Editing an antibody Fv against a DUF469 family protein

The target was a bacterial DUF469 family protein.

Target sequence: MNKRLRKKKRVGEFKELGFELRADLQPGLTESAVDALVDRLIDVVEARQLAFGGGGGGDDKLEGFVQRARRGSATEDDRAALAAFFERDESVVRHEIGALRDAWYGW

Starting antibody Fv: VH: QVQLVQSGAEVKKPGASVKVSCKASGYTFDHYRIHWVRQAPGQGLEWMGYINARVGEAKYNEKFRGKATMTSDTSASTAYMELSSLRSDDTAVYYCARLDQGDFTLYYWGQGTTVTVSS VL: DIVMTQSPSTLSASVGDRVTITCKASQDILFYLAWYQQKPGKAPKLLISDASNLQSGVPSRFSGSGSGTEFTLTISSLQPDDFATYFCQQDFALPYTFGQGTKLEIK

Backbone model:
């Protein structure tokens, strides 16, 4: 799994919104190809002041949760940006971007 | 060296169909989608959709759903686009294209196939 | 669909001129904007990806800038080979869409 993946922890903070993401990947991607995809995903996430926690859920899948890197909630625009990223990426066959929900529940 | 070579020009009557081919070489065919883009005479470019050869699935610009059918034959390293029920406003140059490995933008283009529909 | 609007539609200029072509998106597309050059009878040629990333083999007199909804292509000193039609294209969301084109003509 890519070493850039990290789980954010809620310590003494108010409830903040984030969203789940899931992607079905091209069959037979190499480990290095999956790592490259995760790096591209993290670049997009960080450019928006967000953080991504999670990783591969098994063969040919990528799953996780996106929230703001610091205080605040993710937005519908953030969800749209991640949908756009997955749509253009050759390694991604299908994707699902979850509704905004409390980052503390359902992790 | 990545290369996309398309079938030759076609002249058709309204109501006919046409199938344009795009033969790929220089890479593993089913690792990349093949996109189709059209350009009517004197007009801009329109993205029509793509075929994902590895999973056998196409995605279409809704404008062309029902008009275009995109398929592939991995054993022949060839993508196809069939246009049905041709009308004069289907006259255009049709390009196949593939993304570059690093940038996810349409870098490799076929030479184009001119389809002329004359009444 | 995301509408891409280029200006101007036609631009007359002389060899040595600095020219700027603009492209506006109907919504935020981050940096997912490409510029293409097309000469008569030829396929489009990718010049710039991701708003500002100059493609290998493209002369350094070409540059791109912008993010969000407004983007520019600049040619710092026109050469005879640069008289062509230029298109912007968003690859943020399906369907991908192109601007209507800018024809750059010799004055």
């Amino acid at each position: 799994m890519n070493k850039r993946l990290r789980k954010k922890k809620r310590v003494g903070e108010f409830k903040e919104l984030g969203f789940e993401l899931r992607a079905d990947l091209q069959p037979g991607l190499t480990e290095s190809a999956v790592d490259a995809l995760v790096d591209r995903l993290i670049d997009v996430v960080e450019a928006r002041q967000l953080a991504f926690g999670g990783g591969g859920g098994g063969d040919d899948k990528l799953e996780g949760f996106v929230q703001r890197a610091r205080r605040g909630s993710a937005t519908e625009d953030d969800r749209a940006a991640l949908a756009a990223f997955f749509e253009r990426d050759e390694s991604v066959v299908r994707h699902e971007i979850g509704a905004l929900r409390d980052a503390w529940y359902g992790w | 060296q990545v290369q996309l070579v398309q079938s030759g020009a076609e002249v058709k009557k309204p109501g006919a169909s046409v199938k344009v081919s795009c033969k790929a070489s220089g890479y593993t065919f089913d690792h990349y989608r093949i996109h189709w883009v059209r350009q009517a005479p004197g007009q801009g470019l329109e993205w029509m959709g793509y075929i994902n050869a590895r999973v056998g699935e196409a995605k279409y610009n809704e404008k062309f759903r029902g008009k275009a059918t995109m398929t592939s034959d991995t054993s022949a390293s060839t993508a196809y686009m069939e246009l049905s029920s041709l009308r004069s406003d289907d006259t255009a140059v049709y390009y196949c294209a593939r993304l570059d490995q690093g940038d996810f933008t349409l870098y490799y283009w076929g030479q184009g196939t001119t389809v002329t529909v004359s009444s | 669909d995301i509408v891409m609007t280029q200006s101007p539609s036609t631009l007359s200029a002389s060899v040595g001129d600095r020219v700027t072509i603009t492209c506006k998106a109907s919504q935020d597309i981050l940096f997912y904007l490409a510029w293409y050059q097309q000469k008569p009878g030829k396929a489009p040629k990718l010049l710039i990806s991701d708003a500002s990333n100059l493609q290998s083999g493209v002369p350094s007199r070409f540059s791109g800038s912008g993010s969000g909804t407004e983007f520019t292509l600049t040619i710092s000193s026109l050469q005879p080979d640069d008289f062509a039609t230029y298109f912007c294209q968003q690859d943020f969301a399906l369907p991908y869409t192109f601007g209507q084109g800018t024809k750059l003509e010799i004055k």

All the structures and binding effects here came from computation, not measurement.

The first variant changed the heavy chain (HC; LC is the light chain, each numbered sequentially) with p.Arg33Leu, p.Arg54Leu, p.Phe104Gln and p.Leu106Phe. HC Arg33 had hydrogen-bonded to the target's backbone and formed a salt bridge with its Glu90. HC Arg54 had held target Pro27, HC Phe104 had rested against target Arg40 and Arg88 through Glu90, and HC Leu106 had lacked a steady partner. All told, this variant was predicted to bind far more weakly. It could not be placed reliably, and no single edit could be blamed.

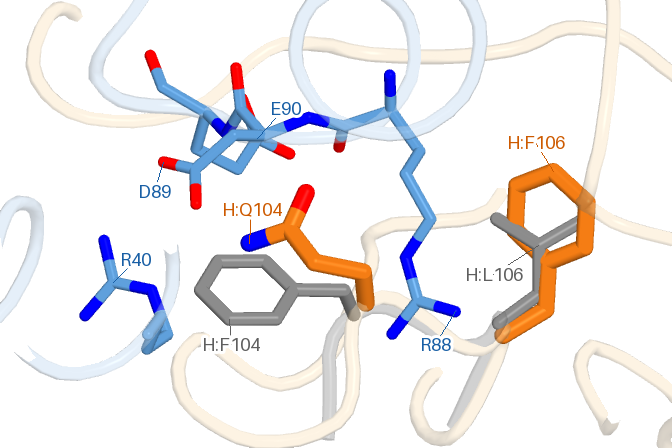
HC p.Phe104Gln and p.Leu106Phe on the earlier pose, with old side chains gray, new ones orange, and target Arg40, Arg88, Asp89 and Glu90 blue. Throughout, dashed lines are the polar contacts of just the one model drawn; some don't hold up in repeat predictions, and the text doesn't count them.

Next came HC p.Asn52Tyr in CDR-H2, where asparagine had just grazed target Gln26 and Val93. What we got was a large decline in predicted binding. No trustworthy pose emerged, perhaps because the ring needed more room than the site offered.

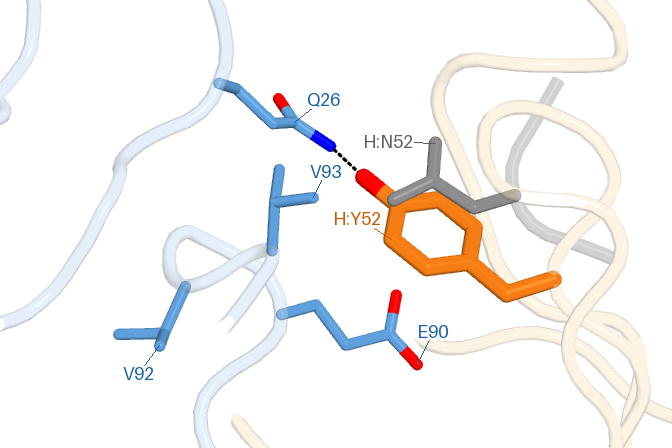
HC p.Asn52Tyr with target Gln26, Glu90, Val92 and Val93.

LC p.Asp91Ile, in CDR-L3, replaced an aspartate that had formed a salt bridge with target Arg88. Predicted affinity improved, making this the best design so far. Isoleucine packed against that same arginine. An arginine offers a hydrocarbon stem as well as a charge, and covering it may have been worth more than the ion pair.

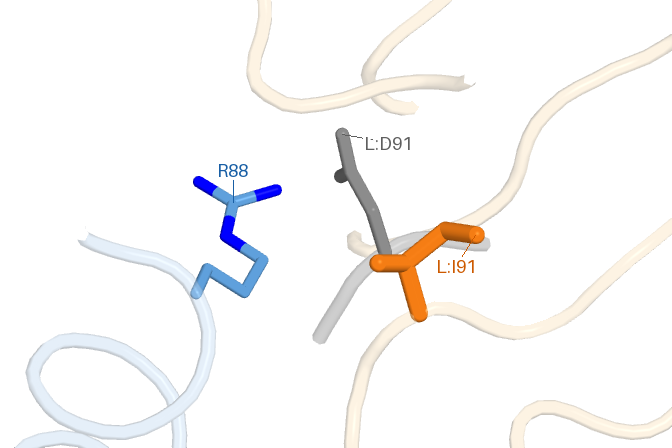
LC p.Asp91Ile with target Arg88.

On that background came HC p.Asn52Ser, p.Arg54Ser and p.Val55Ala, with LC p.Tyr96Ala. The HC residues had together engaged target Gln26, Pro27 and Val93, while the tyrosine had brushed target Glu87 and Arg88. Under these edits, computed affinity went down sharply. The complex had no dependable arrangement; shrinking all four side chains probably removed too much contact surface.

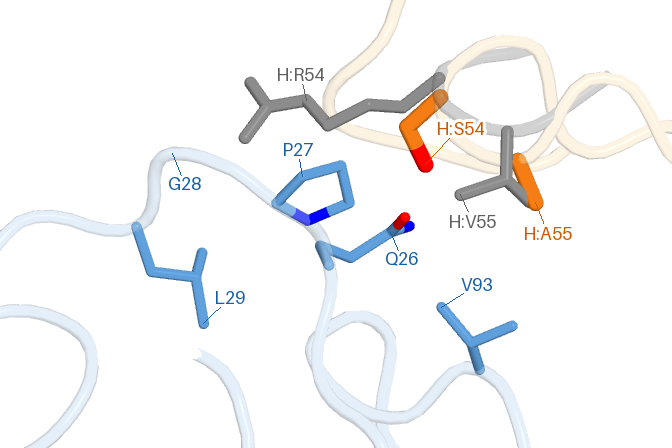
HC p.Arg54Ser and p.Val55Ala on the earlier pose, with target Gln26 through Leu29 and Val93.

HC p.Phe104Gln was then tried alone, replacing a CDR-H3 ring that had lain against target Arg88 and Asp89. Under this edit, the modelled interface became weaker. Glutamine only skimmed those residues and target Glu90, which lost its salt bridge to HC Arg33. Contacts gained elsewhere apparently did not make up for these losses.

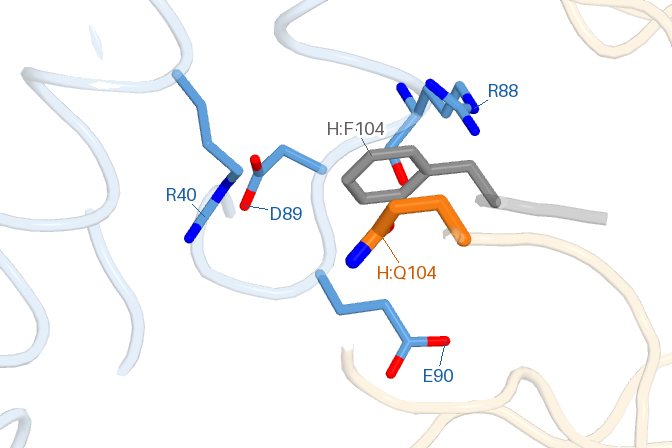
HC p.Phe104Gln with target Arg40, Arg88, Asp89 and Glu90.

In CDR-L1, LC p.Leu30Ile and p.Tyr32Gln came together. The leucine had touched target Ala81, and the tyrosine target Ala84 and Arg88. All told, the variant was expected to bind much more weakly. Its placement was uncertain. Losing the ring beside Arg88 was a plausible cause, though the edits were never separated.

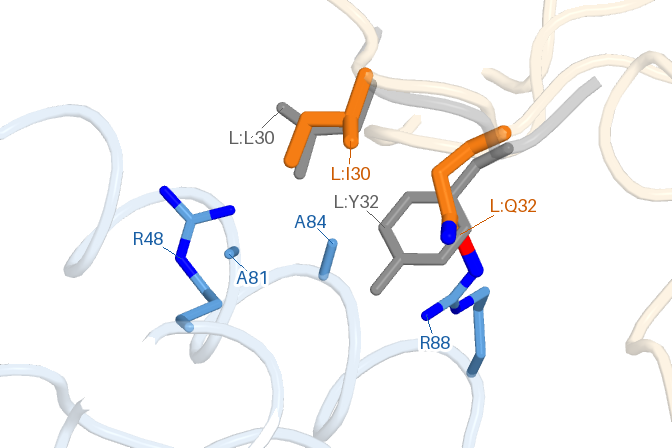
LC p.Leu30Ile and p.Tyr32Gln with target Arg48, Ala81, Ala84 and Arg88.

HC p.Gln101Arg changed a CDR-H3 residue that had made no lasting contact with the target. What we got was a steep decline in computed binding. Arginine found no steady partner either, and HC Arg33 regained a hydrogen bond to the backbone of target Glu87. The contacts did not explain the loss.

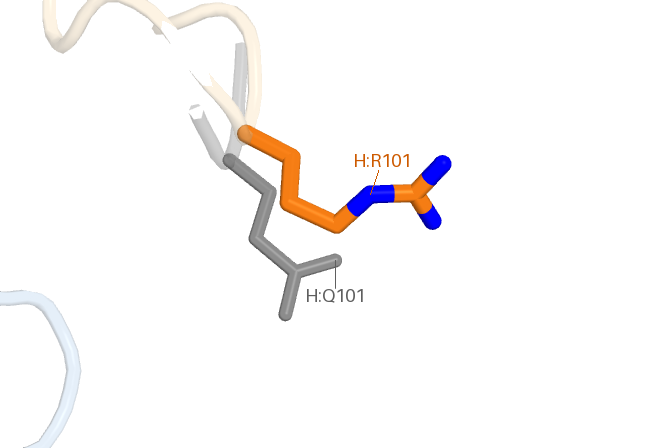
HC p.Gln101Arg, with no target residue near enough to draw.

The next variant paired HC p.Phe104Gln with LC p.Ile91Asn. Both old residues had leaned on target Arg88, and the phenylalanine on Asp89 too. Predicted affinity improved, and the pair entered the best design so far. HC Gln104 packed against target Arg40 and hydrogen-bonded to the backbone of target Glu90, while the LC Asn91 backbone bonded to target Arg88. Glu90 also gained a hydrogen bond from HC His35, though it lost its salt bridge. Remember that the same glutamine had hurt alongside LC Ile91: the two positions appeared to be coupled.

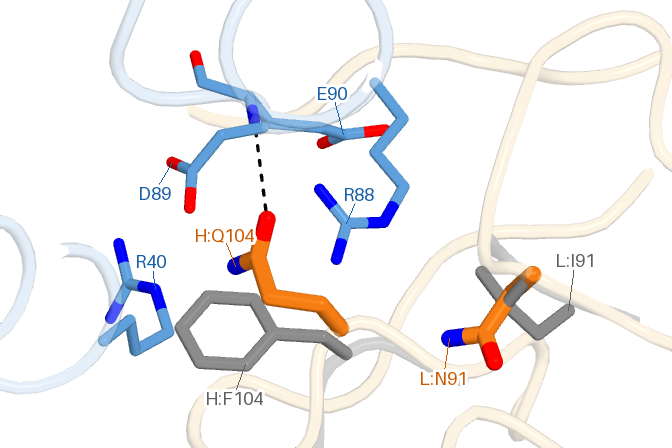
HC p.Phe104Gln and LC p.Ile91Asn, the old binder laid onto the new pose, with target Arg40 and Arg88 through Glu90.

Back in CDR-H2 came HC p.Arg54Tyr and p.Val55Ile. Both old residues had touched target Pro27, with the arginine also bonding to its backbone and reaching Gln26. Under these edits, modelled affinity went down. Tyrosine covered target Pro27 and Val93, and isoleucine met Val93. However, HC Asn52 lost its hydrogen bond to target Gln26, and HC Glu57 its salt bridge to target Arg94, which may have outweighed the new packing.

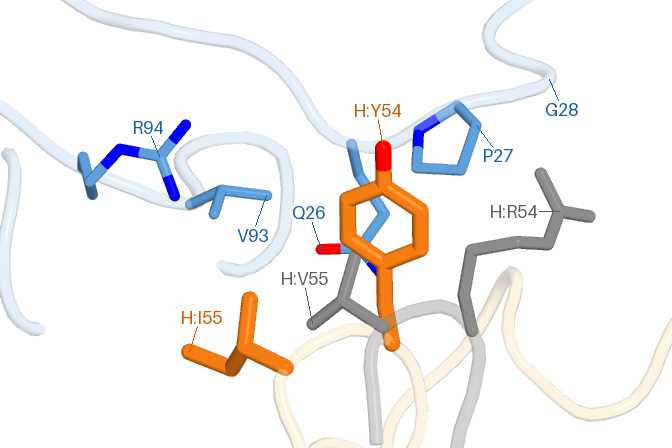
HC p.Arg54Tyr and p.Val55Ile with target Gln26, Pro27, Val93 and Arg94.

Then HC p.Arg54Tyr and p.Gln101Arg were combined with LC p.Phe31Tyr and p.Tyr32Phe. HC Arg54 had held target Gln26 and Pro27, and HC Gln101 nothing steadily. LC Phe31 had grazed target Asp43, while LC Tyr32 had touched target Val44 and hydrogen-bonded to Arg88. The predicted interface became stronger, and all four edits were carried forward.

HC Tyr54 lay against target Pro27 and Val93, and HC Arg101 reached target Leu29. LC Tyr31 hydrogen-bonded to target Asp43, presumably through its added hydroxyl, and LC Phe32 packed against target Arg40, Val44 and Arg88. A broader hold on the helical surface may have helped. Both HC edits had appeared in losing variants, so context seemed to matter, and no edit could take the credit alone.

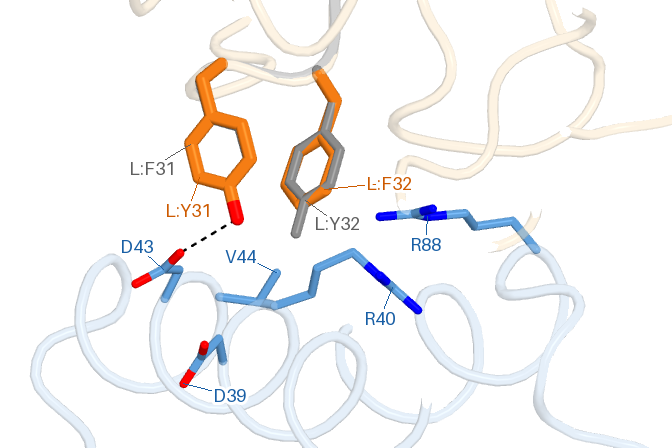
LC p.Phe31Tyr and p.Tyr32Phe, the old binder laid onto the new pose, with target Arg40, Asp43, Val44 and Arg88.

HC p.His31Phe, in CDR-H1, replaced a histidine that had rested on target Pro27 and Gly28. All told, the variant was predicted to bind about as well. Phenylalanine kept those contacts and its backbone bonded to target Gln26, suggesting that either ring suited this loop. The edit was not kept.

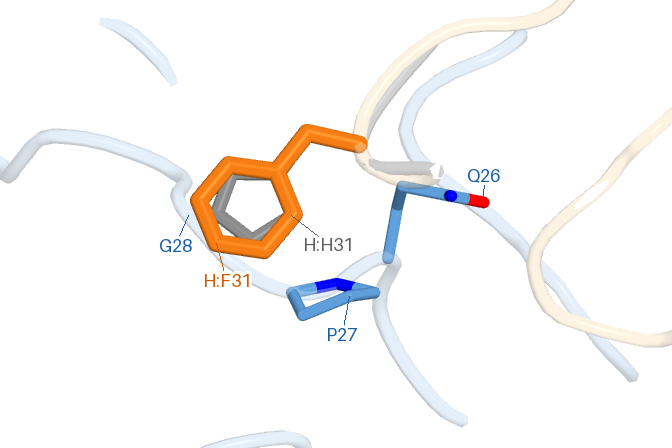
HC p.His31Phe with target Gln26, Pro27 and Gly28.

HC p.His31Phe was also paired with HC p.Tyr32His, at a tyrosine that had only brushed target Gln26 and Glu90. What we got was no real shift in computed binding, and neither edit stayed. Both new rings reproduced the old contacts, which probably explained the tie.

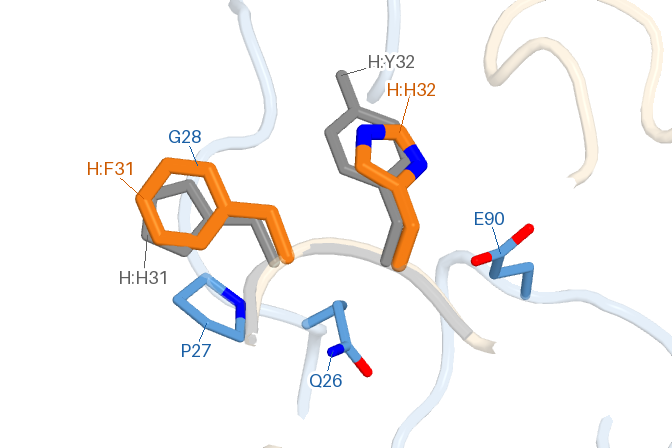
HC p.His31Phe and p.Tyr32His with target Gln26, Pro27, Gly28 and Glu90.

HC p.Val55Ile lengthened a side chain that had scarcely reached target Val93 and Arg94. Predicted affinity was essentially unaltered, so valine remained. Isoleucine settled against Val93, apparently too small a gain to matter.

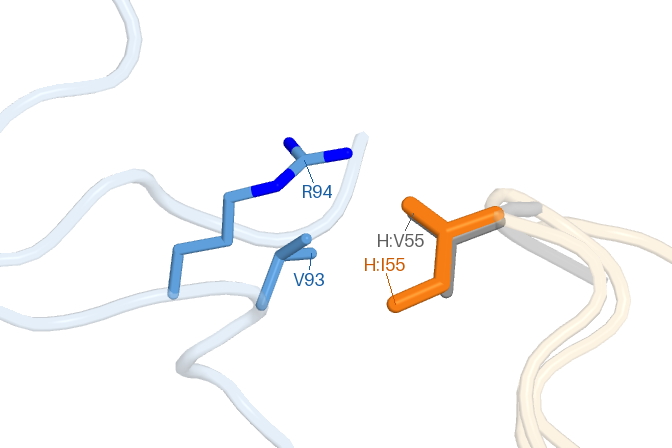
HC p.Val55Ile with target Val93 and Arg94.

HC p.Gly102Leu added a side chain in CDR-H3, where the glycine backbone had hydrogen-bonded to target Arg40. Under this edit, expected affinity held roughly steady, and glycine was retained. Leucine preserved the bond and touched target Ser32 and Ala33, suggesting that the backbone mattered more here than the side chain.

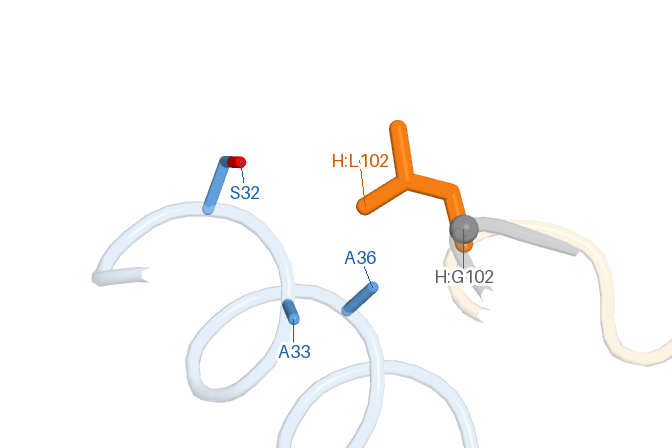
HC p.Gly102Leu with target Ser32, Ala33 and Ala36.

HC p.Leu99Asp and p.Arg101Ile replaced residues that had packed against target Glu90 and Leu29, respectively. Under these edits, the modelled interface became far weaker. No reliable pose was found. A negative charge beside Glu90 could have been repelled, although the isoleucine may also have contributed.

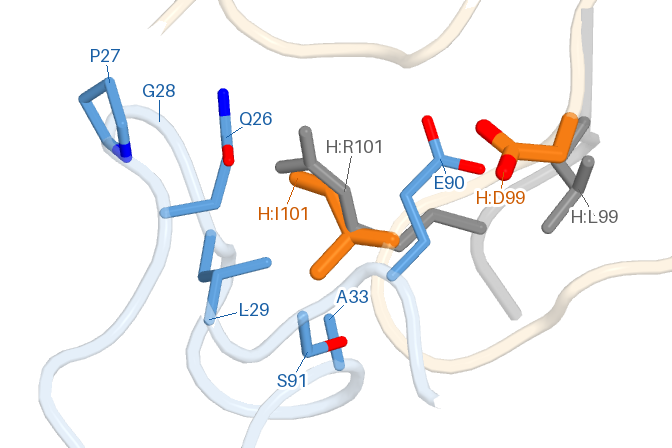
HC p.Leu99Asp and p.Arg101Ile on the earlier pose, with target residues including Leu29 and Glu90.

The best design overall carried HC p.Arg54Tyr, p.Gln101Arg and p.Phe104Gln, with LC p.Phe31Tyr, p.Tyr32Phe and p.Asp91Asn. It was predicted to bind far better than the start, through a confidently modelled interface.

Final sequence: VH: QVQLVQSGAEVKKPGASVKVSCKASGYTFDHYRIHWVRQAPGQGLEWMGYINAYVGEAKYNEKFRGKATMTSDTSASTAYMELSSLRSDDTAVYYCARLDRGDQTLYYWGQGTTVTVSS VL: DIVMTQSPSTLSASVGDRVTITCKASQDILYFLAWYQQKPGKAPKLLISDASNLQSGVPSRFSGSGSGTEFTLTISSLQPDDFATYFCQQNFALPYTFGQGTKLEIK

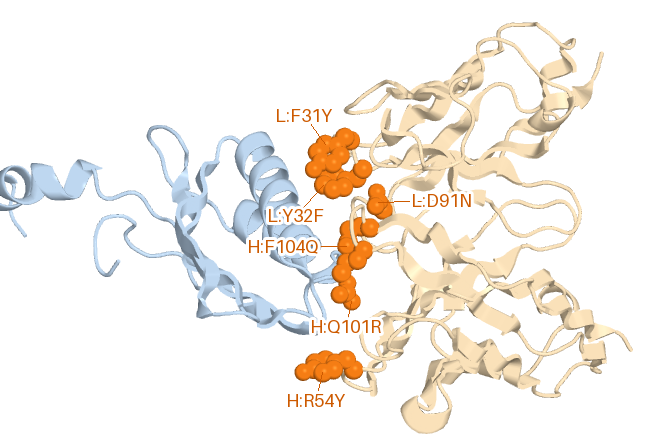
The final complex, with the target pale blue, the binder pale orange and side chains changed from the start as orange spheres.

So what did this target want? Around its Arg88 through Val92, the predictions favored hydrogen bonds involving backbone atoms, supported by packing: arginine at HC 33, leucine at HC 99, tyrosine at LC 96, and glutamine at HC 104 when paired with asparagine at LC 91. At the target's loop from Gln26 to Leu29, they favored a compact asparagine at HC 52, a ring at HC 31 and, in combination with the other edits, tyrosine at HC 54 and arginine at HC 101. Against its helical Arg40, Asp43 and Val44, they favored aromatics at LC 31 and 32, the former able to donate a hydrogen bond.

The predictions argued against a bulky ring at HC 52 and, less certainly because those edits came in groups, against shrinking the CDR-H2 side chains, removing HC Arg33 or the LC 32 ring, and placing an acid near target Glu90. Extra hydrophobic bulk at HC 55 or 102 brought no predicted gain.